Nanobody design against a Cohnella LytTR family protein

The target was the LytTR family transcriptional regulator DNA-binding domain-containing protein from Cohnella.

Target sequence: MNQPVTRDRNNNSEVIMMDMEDVLYIQTEDGAVVFHTPEGSFYPLIPSLSMYAKHTEALGFEKLDRTNLVNMKKVKEFDLKHGLVYFEEQISSNSRSQSAIVAFMNIGKLKEMIMTWIERNTK

Starting nanobody, numbered sequentially along the chain: EVQLVESGGGLVQAGGSLRLSCAASGFNSNNNRNTWYRQAPGKEREWVAAINYGGDFYYADSVKGRFTISRDNSKNTVYLQMNSLKPEDTAVYYCNVLARYRGLGYQSYWGQGTQVTVSS

The predicted pose of the binder on its target:
């Protein structure tokens, strides 16, 4: 599934088509919807987290916090204490790796699902 | 350099109140998750209250209705108002910030902790 995105939060740059399977997570940040990828951040032309939740469910995206959608096919590690998922297998000291928040109220409900995806993704 | 300075702990009788403060420097708290944790002797550190970026407030069931987390962005300070304190609230309270750097991920920063002791 491809979505039109730009590199500029104000959409003043070239539009490219992004394959949603390459997206690590989607995050609302300061009033914008941001697609986070290994190649950096992109801004979709349609900034609606709820629309992407509906359209990416079949691709394995899950809402781990009210402000995000996470591509569970890309999750490699879970820091239960801080409620963070990572997209690389981490030695716990690498704070520069991209991560997404898991809401504290939902950690108990989501832990088994997250760990199941991690096991699948790290075989 | 990111620094967190906690204050406001102390000894208080059951039913009393304390206000903890966590003053932060070196980052913008608008894009951070601010969390109070506590650790009682012989127990694991547990989260107590949090402000997510986006403004949502979360409370552990054990403190809901008694504790209030708040943030003053002009002072880069997060507060924990603790009312109706009970002996089981006795712990070292820690301020944690998950700060977003360079648009990539989160770094976790901890304060030194402040002791809260609630006597019966």
């Amino acid at each position: 599934m491809n979505q039109p995105v730009t590199r500029d939060r104000n959409n003043n740059s070239e539009v490219i088509m992004m394959d949603m399977e390459d997206v690590l997570y989607i995050q609302t940040e300061d009033g914008a919807v941001v697609f986070h990828t290994p190649e950096g951040s992109f801004y979709p032309l349609i900034p609606s987290l709820s629309m992407y939740a509906k359209h990416t469910e079949a691709l394995g995206f899950e809402k781990l916090d009210r402000t995000n959608l996470v591509n569970m096919k890309k999750v490699k590690e879970f820091d239960l204490k801080h409620g963070l998922v990572y997209f690389e297998e981490q030695i716990s000291s690498n704070s520069r790796s991209q991560s997404a928040i898991v809401a504290f109220m939902n950690i108990g409900k989501l832990k088994e699902m997250i760990m199941t995806w991690i096991e699948r993704n790290t075989k | 350099e990111v620094q967190l300075v906690e204050s406001g702990g102390g000894l208080v009788q059951a039913g009393g109140s304390l206000r903890l403060s966590c003053a932060a420097s070196g980052f913008n708290s608008n894009n951070n998750r601010n969390t109070w944790y506590r650790q009682a002797p012989g127990k694991e550190r547990e989260w107590v209250a949090a402000i997510n970026y986006g403004g949502d407030f979360y409370y552990a069931d054990s403190v809901k209705g008694r504790f209030t987390i708040s943030r003053d962005n002009s002072k880069n300070t997060v507060y924990l108002q603790m009312n109706s304190l009970k002996p089981e609230d006795t712990a070292v309270y820690y301020c944690n910030v998950l700060a977003r750097y360079r648009g990539l991920g989160y770094q976790s920063y901890w304060g030194q902790g402040t002791q809260v002791t609630v006597s019966s």

All structures and outcomes here were predicted computationally, and none was checked by experiment.

The first mutant carried Arg33→His in CDR1, which the model suggested greatly hindered recognition of the target. The arginine had hydrogen-bonded to the backbone of target His82 and lain against target Ile101 and Phe104. The mutant could not be placed reliably, perhaps because histidine is too short to span these residues. The starting nanobody remained the working design.

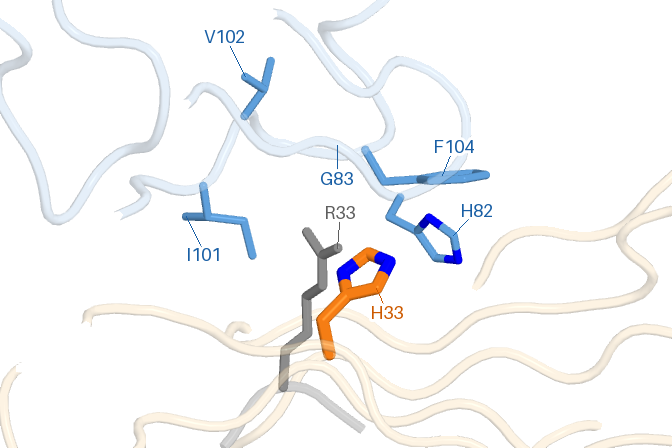
Arg33→His, with the old side chain in gray, the new one in orange, and target residues including His82, Ile101 and Phe104 in blue. Dashes in these pictures mark polar contacts in a single prediction; some don't hold up in repeat predictions, and the text doesn't count them.

Bearing Ser108→Asn in CDR3, the binder was predicted to bind less strongly, and the edit was dropped. The serine had rested against target His82 and hydrogen-bonded to it. An amide may fit that spot less well than a small hydroxyl, but the new complex was too uncertain to tell.

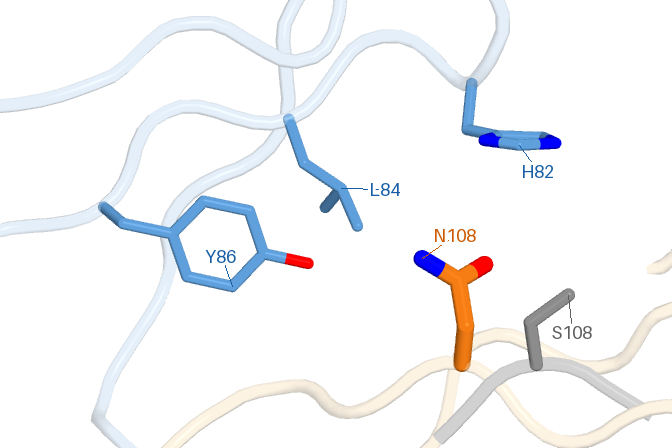
Ser108→Asn beside target His82, Leu84 and Tyr86.

Following Tyr53→Phe and Tyr58→Gly in CDR2, together with Ser108→Gln, predicted binding was reduced. The original residues had touched target Ile101, Met105 and His82, respectively. Glycine leaves no side chain to cover the methionine, although without a dependable structure no single edit could be blamed. None was kept.

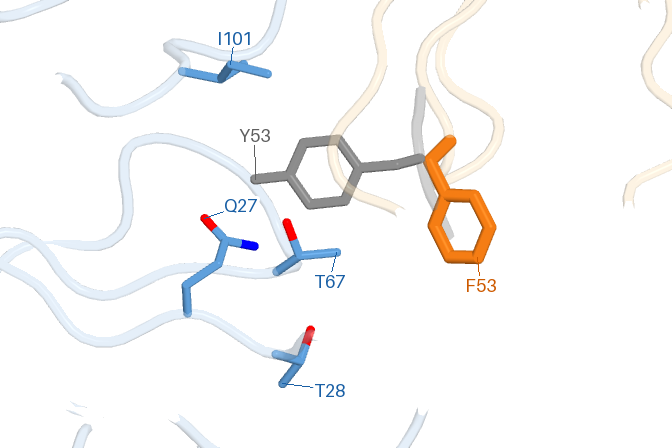
Tyr53→Phe with target Gln27, Thr28, Thr67 and Ile101.

The binder was next changed by Gln107→Lys in CDR3. What followed was an enhancement of predicted binding, and this became the working design. Lysine stayed against target Ser95 but lost glutamine's hydrogen bond to it. The benefit may have been indirect: binder Tyr58 reached target Phe104, binder Tyr101 met target Ser95, and the backbones of binder Leu104 and target Ser99 became hydrogen-bonded.

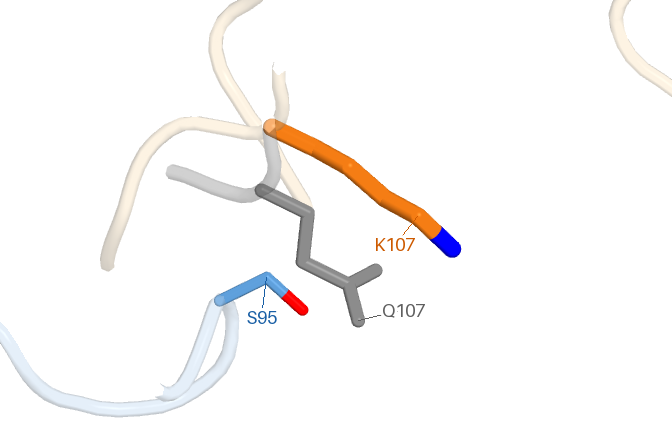
Gln107→Lys beside target Ser95.

Basically, Asn52→Asp and Tyr58→Asn in CDR2, combined with Ser108→Arg, pushed predicted binding sharply downward and were discarded. Binder Asn52 and Ser108 had only grazed the target in the working design, whereas the tyrosine had covered target Phe104 and Met105. Losing that hydrophobic cover was a plausible cause, but no reliable complex emerged to support it.

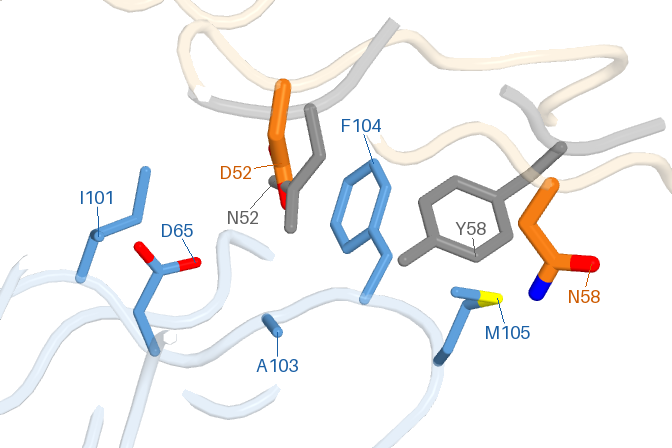
Asn52→Asp and Tyr58→Asn near target Asp65, Phe104 and Met105.

Binding was evaluated for Asn32→Asp in CDR1 with Leu104→Gly and Tyr106→His in CDR3, which together neither clearly helped nor hurt in the prediction. Binder position 32 made no lasting contact either way. Glycine gave up leucine's contact with target Gln98 but kept the backbone hydrogen bonds to target Tyr25 and Ser99. Histidine traded tyrosine's packing against target Leu84, Ala100 and Ile101 for hydrogen bonds to target Ser99. Elsewhere, binder Glu44 gained a salt bridge to target Lys81, while binder Arg100 lost hydrogen bonds. Gains and losses apparently balanced, and the working design stood.

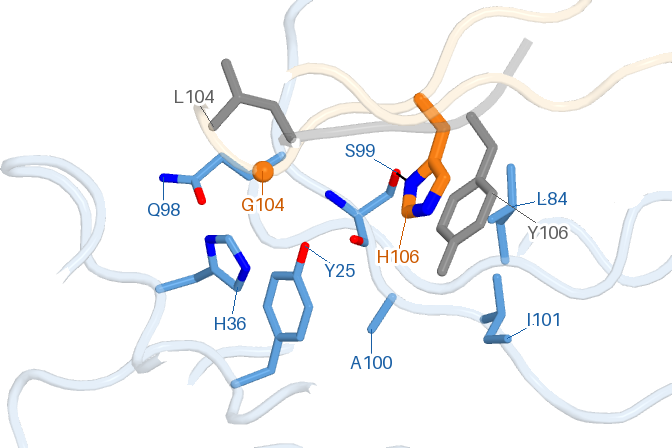
Tyr106→His and Leu104→Gly with target Tyr25, Leu84, Gln98 and Ser99.

The model suggested that Asn52→Asp, Leu104→Gly and Gly105→Tyr together greatly enhanced recognition. The aspartate lay against target Phe104 and hydrogen-bonded to its backbone, despite the nearby negative charge of target Asp65. In CDR3, binder Gly104 kept the backbone bond to target Ser99 but lost contact with target Tyr25 and Gln98. The new tyrosine leaned on target Arg96, in a loop that glycine had only skimmed. Aromatic rings pair well with arginine's flat charged group, so this may have contributed, though no edit was tested alone. All three entered the working design.

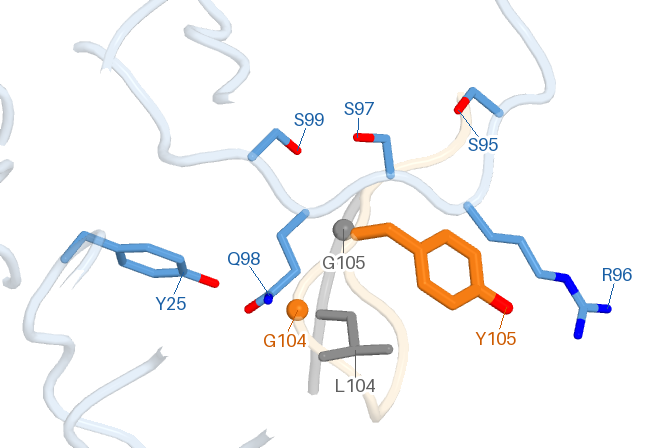
Leu104→Gly and Gly105→Tyr with target Tyr25, Arg96, Gln98 and Ser99.

Bearing Asp56→Ile in CDR2 and Arg102→Gly in CDR3, the binder was expected to bind less strongly. The aspartate had formed a salt bridge with target Arg66, which isoleucine merely brushed. Binder position 102 had no stable contact before or after, making the lost charge pair the likelier cause. Both edits were dropped.

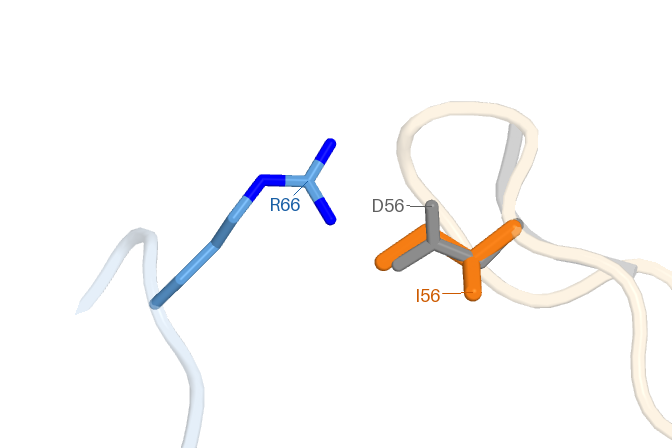
Asp56→Ile beside target Arg66.

Following Asn96→Asp, Leu98→Tyr and Arg100→Lys in CDR3, computed binding was greatly reduced, and the mutant was set aside. The asparagine had lightly touched target His82, and the leucine had nestled against target His82 and Leu84. The arginine had hydrogen-bonded to target Tyr25 and paired with target Glu29. Tyrosine might crowd its site, and lysine lacks arginine's hydrogen-bonding geometry, but there was no trustworthy structure to check either idea.

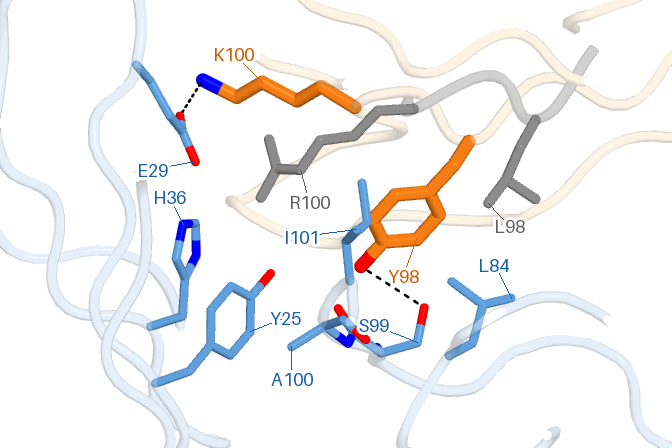
Leu98→Tyr and Arg100→Lys with target Tyr25, Glu29, His36 and Leu84.

The binder was then changed by Tyr106→His and Ser108→Phe. The predicted result was stronger binding, and both edits joined the working design. Histidine left target Ile101, stayed against target Leu84, touched target Ala100, and hydrogen-bonded to the backbone and side chain of target Ser99. Phenylalanine lost serine's hydrogen bond to target His82 but still lay against that ring, and added packing and a backbone hydrogen bond with target Asn94. Either edit could have supplied the gain.

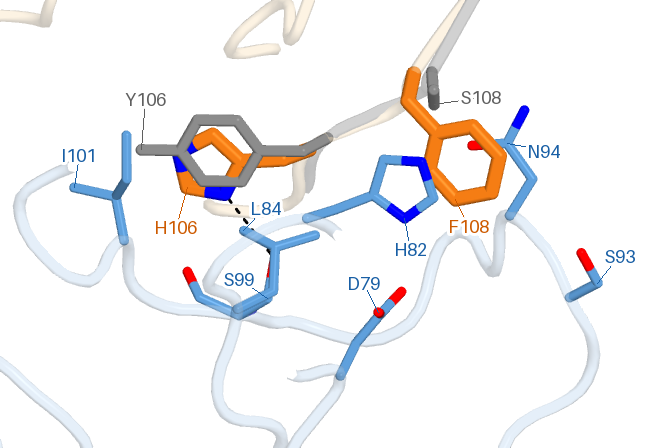
Tyr106→His and Ser108→Phe with target His82, Leu84, Asn94 and Ser99.

Taken together, Tyr53→Leu, Leu98→Asn and Gly104→Ser pushed modelled binding far downward and were rejected. The tyrosine had contacted target Ile101, the leucine target Leu84, and the glycine backbone target Tyr25 and Ser99. A polar asparagine would be a poor partner for the target's leucine, but the mutant could not be positioned with confidence, so the cause stayed open.

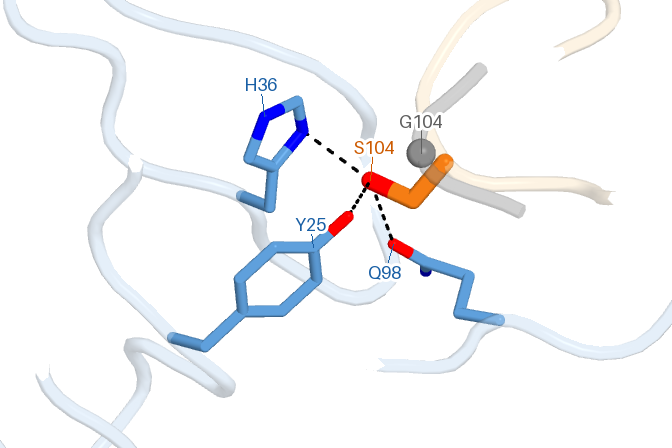
Gly104→Ser near target Tyr25, His36 and Gln98.

Binding was evaluated for Asp56→Ser, His106→Phe and Phe108→Pro, which were predicted to hurt it. Serine lost the salt bridge to target Arg66. The new phenylalanine packed broadly, including against target Leu84 and Ile101, but could not make histidine's side-chain hydrogen bonds to target Ser99. Proline retained target His82 and let go of target Asn94. Any of these losses could have mattered, and no edit was kept.

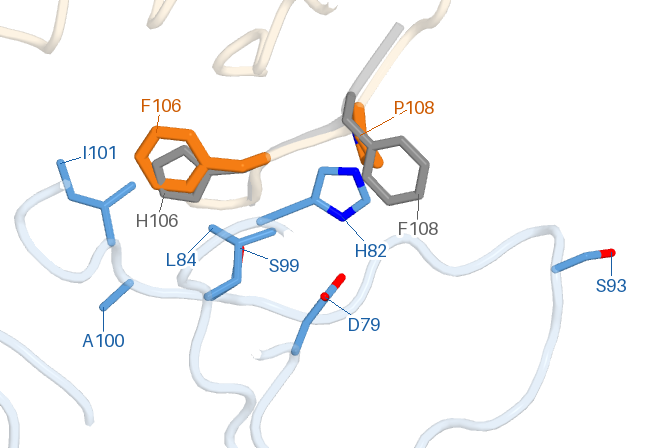
His106→Phe and Phe108→Pro with target His82, Leu84, Ser99 and Ile101.

The model suggested that Gly103→Ser and Lys107→Glu in CDR3 severely hindered recognition. Glutamate replaced a like-charge approach to target Arg96 with a salt bridge, which would normally be favorable. However, binder positions 107 and 108 both lost their hold on target Asn94, possibly outweighing it. The serine only skimmed target His36 and Gln98. The working design was unchanged.

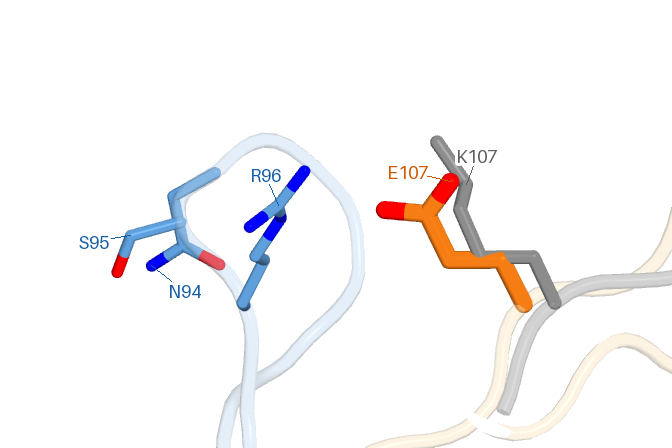
Lys107→Glu with target Asn94, Ser95 and Arg96.

Bearing Phe57→Thr in CDR2 along with Gly103→Ser and Lys107→Glu, the binder was again predicted to bind much less strongly. Neither residue at binder position 57 engaged the target steadily. The salt bridge to target Arg96 reappeared, but this time binder Thr35 and Asp52 stopped packing against target Phe104, and binder Gly54 lost its backbone bond to target Arg66. These edits were also dropped.

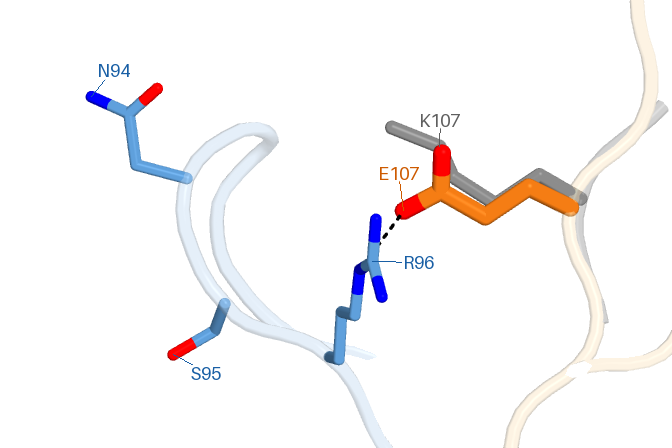
Lys107→Glu in the mutant containing Thr57, beside target Asn94, Ser95 and Arg96.

Following Asn31→Ile in CDR1, predicted binding was reduced, so asparagine stayed. Neither side chain held a steady target contact at this stage, suggesting an indirect effect. The binder gained contacts with target Lys81, His82 and Ile101, but its Arg33 and Asp52 lost their hydrogen bonds to the backbone of target Val102 and Phe104, respectively.

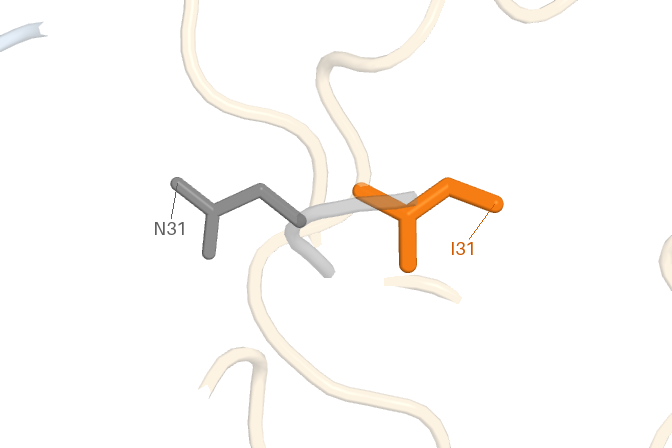
Asn31→Ile, with the old binder laid onto the new pose and no target residue close enough to draw.

The binder was changed by Tyr53→Ser alone. What followed was essentially no net effect on computed binding. Tyrosine had rested on target Ile101, whereas serine scarcely reached it or target Asp65, so the ring appeared to contribute little. The working design kept tyrosine.

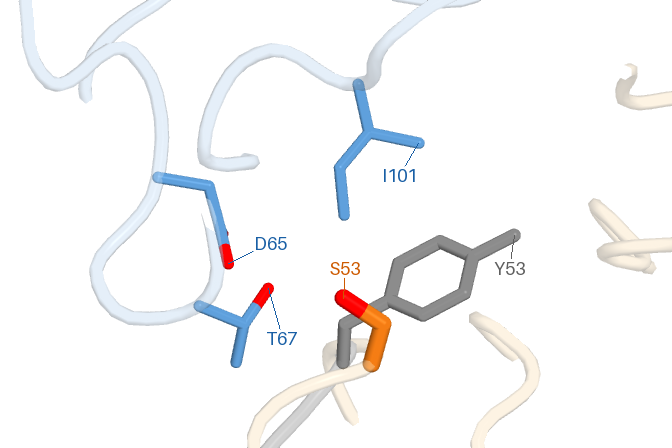
Tyr53→Ser with target Asp65, Thr67 and Ile101.

Basically, Asn30→Gly and Asn32→Asp in CDR1, with Gly103→Ser, pushed predicted binding steeply downward and were not adopted. The CDR1 positions had no stable target contact before or after, and the serine again only brushed the target. Yet binder Lys107 lost its packing against target Asn94, and binder Phe108 its backbone bond to that residue. Every mutant containing Gly103→Ser fared far worse, suggesting that CDR3 needed glycine's backbone freedom there, although the edit was never isolated.

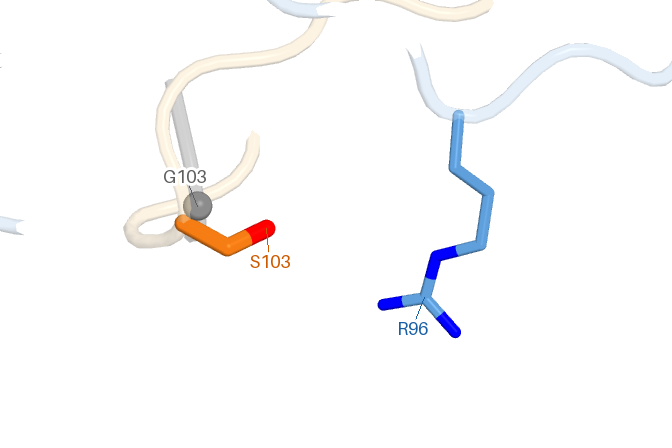
Gly103→Ser shown with target Arg96.

The best design overall carried Asn52→Asp, Leu104→Gly, Gly105→Tyr, Tyr106→His, Gln107→Lys and Ser108→Phe. It was predicted to bind far better than the starting nanobody, with a confidently modelled interface.

Final sequence: EVQLVESGGGLVQAGGSLRLSCAASGFNSNNNRNTWYRQAPGKEREWVAAIDYGGDFYYADSVKGRFTISRDNSKNTVYLQMNSLKPEDTAVYYCNVLARYRGGYHKFYWGQGTQVTVSS

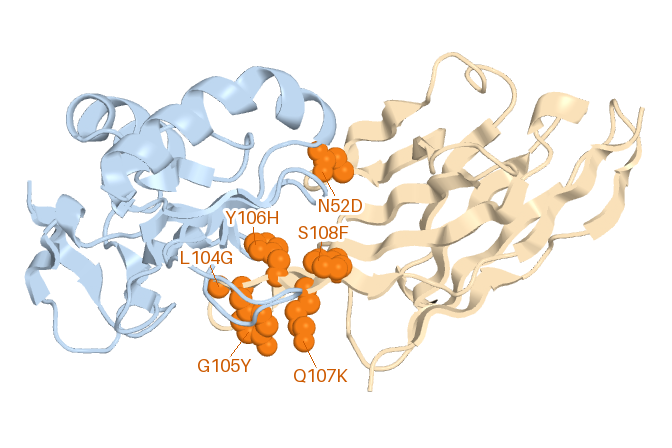
The whole final complex, with the target in pale blue, the binder in pale orange, and side chains that differ from the start as orange spheres.

The predictions favored a binder that surrounded the hydrophobic helix residues Phe104 and Met105 of the target, here using its own Arg33, Thr35, Trp47, Ala50, Asp52 and Tyr58. Binder Arg33 and Asp52 also hydrogen-bonded to the target backbone. Charge pairing called for an acid at binder position 56 facing target Arg66, and arginine at binder position 100 facing target Glu29 and Tyr25. Elsewhere in CDR3, the favored combination placed leucine at 98 against target Leu84, a backbone bond from 104 and a polar ring at 106 against target Ser99, and an aromatic ring at 105 on target Arg96. Lysine at 107 and phenylalanine at 108 held target Asn94. Many of these preferences rested on combined edits.

Among single edits to the binder, the predictions disfavored histidine at 33, asparagine at 108 and isoleucine at 31, while tolerating serine at 53. Combined edits argued more tentatively against removing the binder's Tyr58 ring or Asp56 charge, or replacing its Leu98 or Gly103. A new salt bridge to target Arg96 was not enough to preserve predicted binding when other contacts were lost.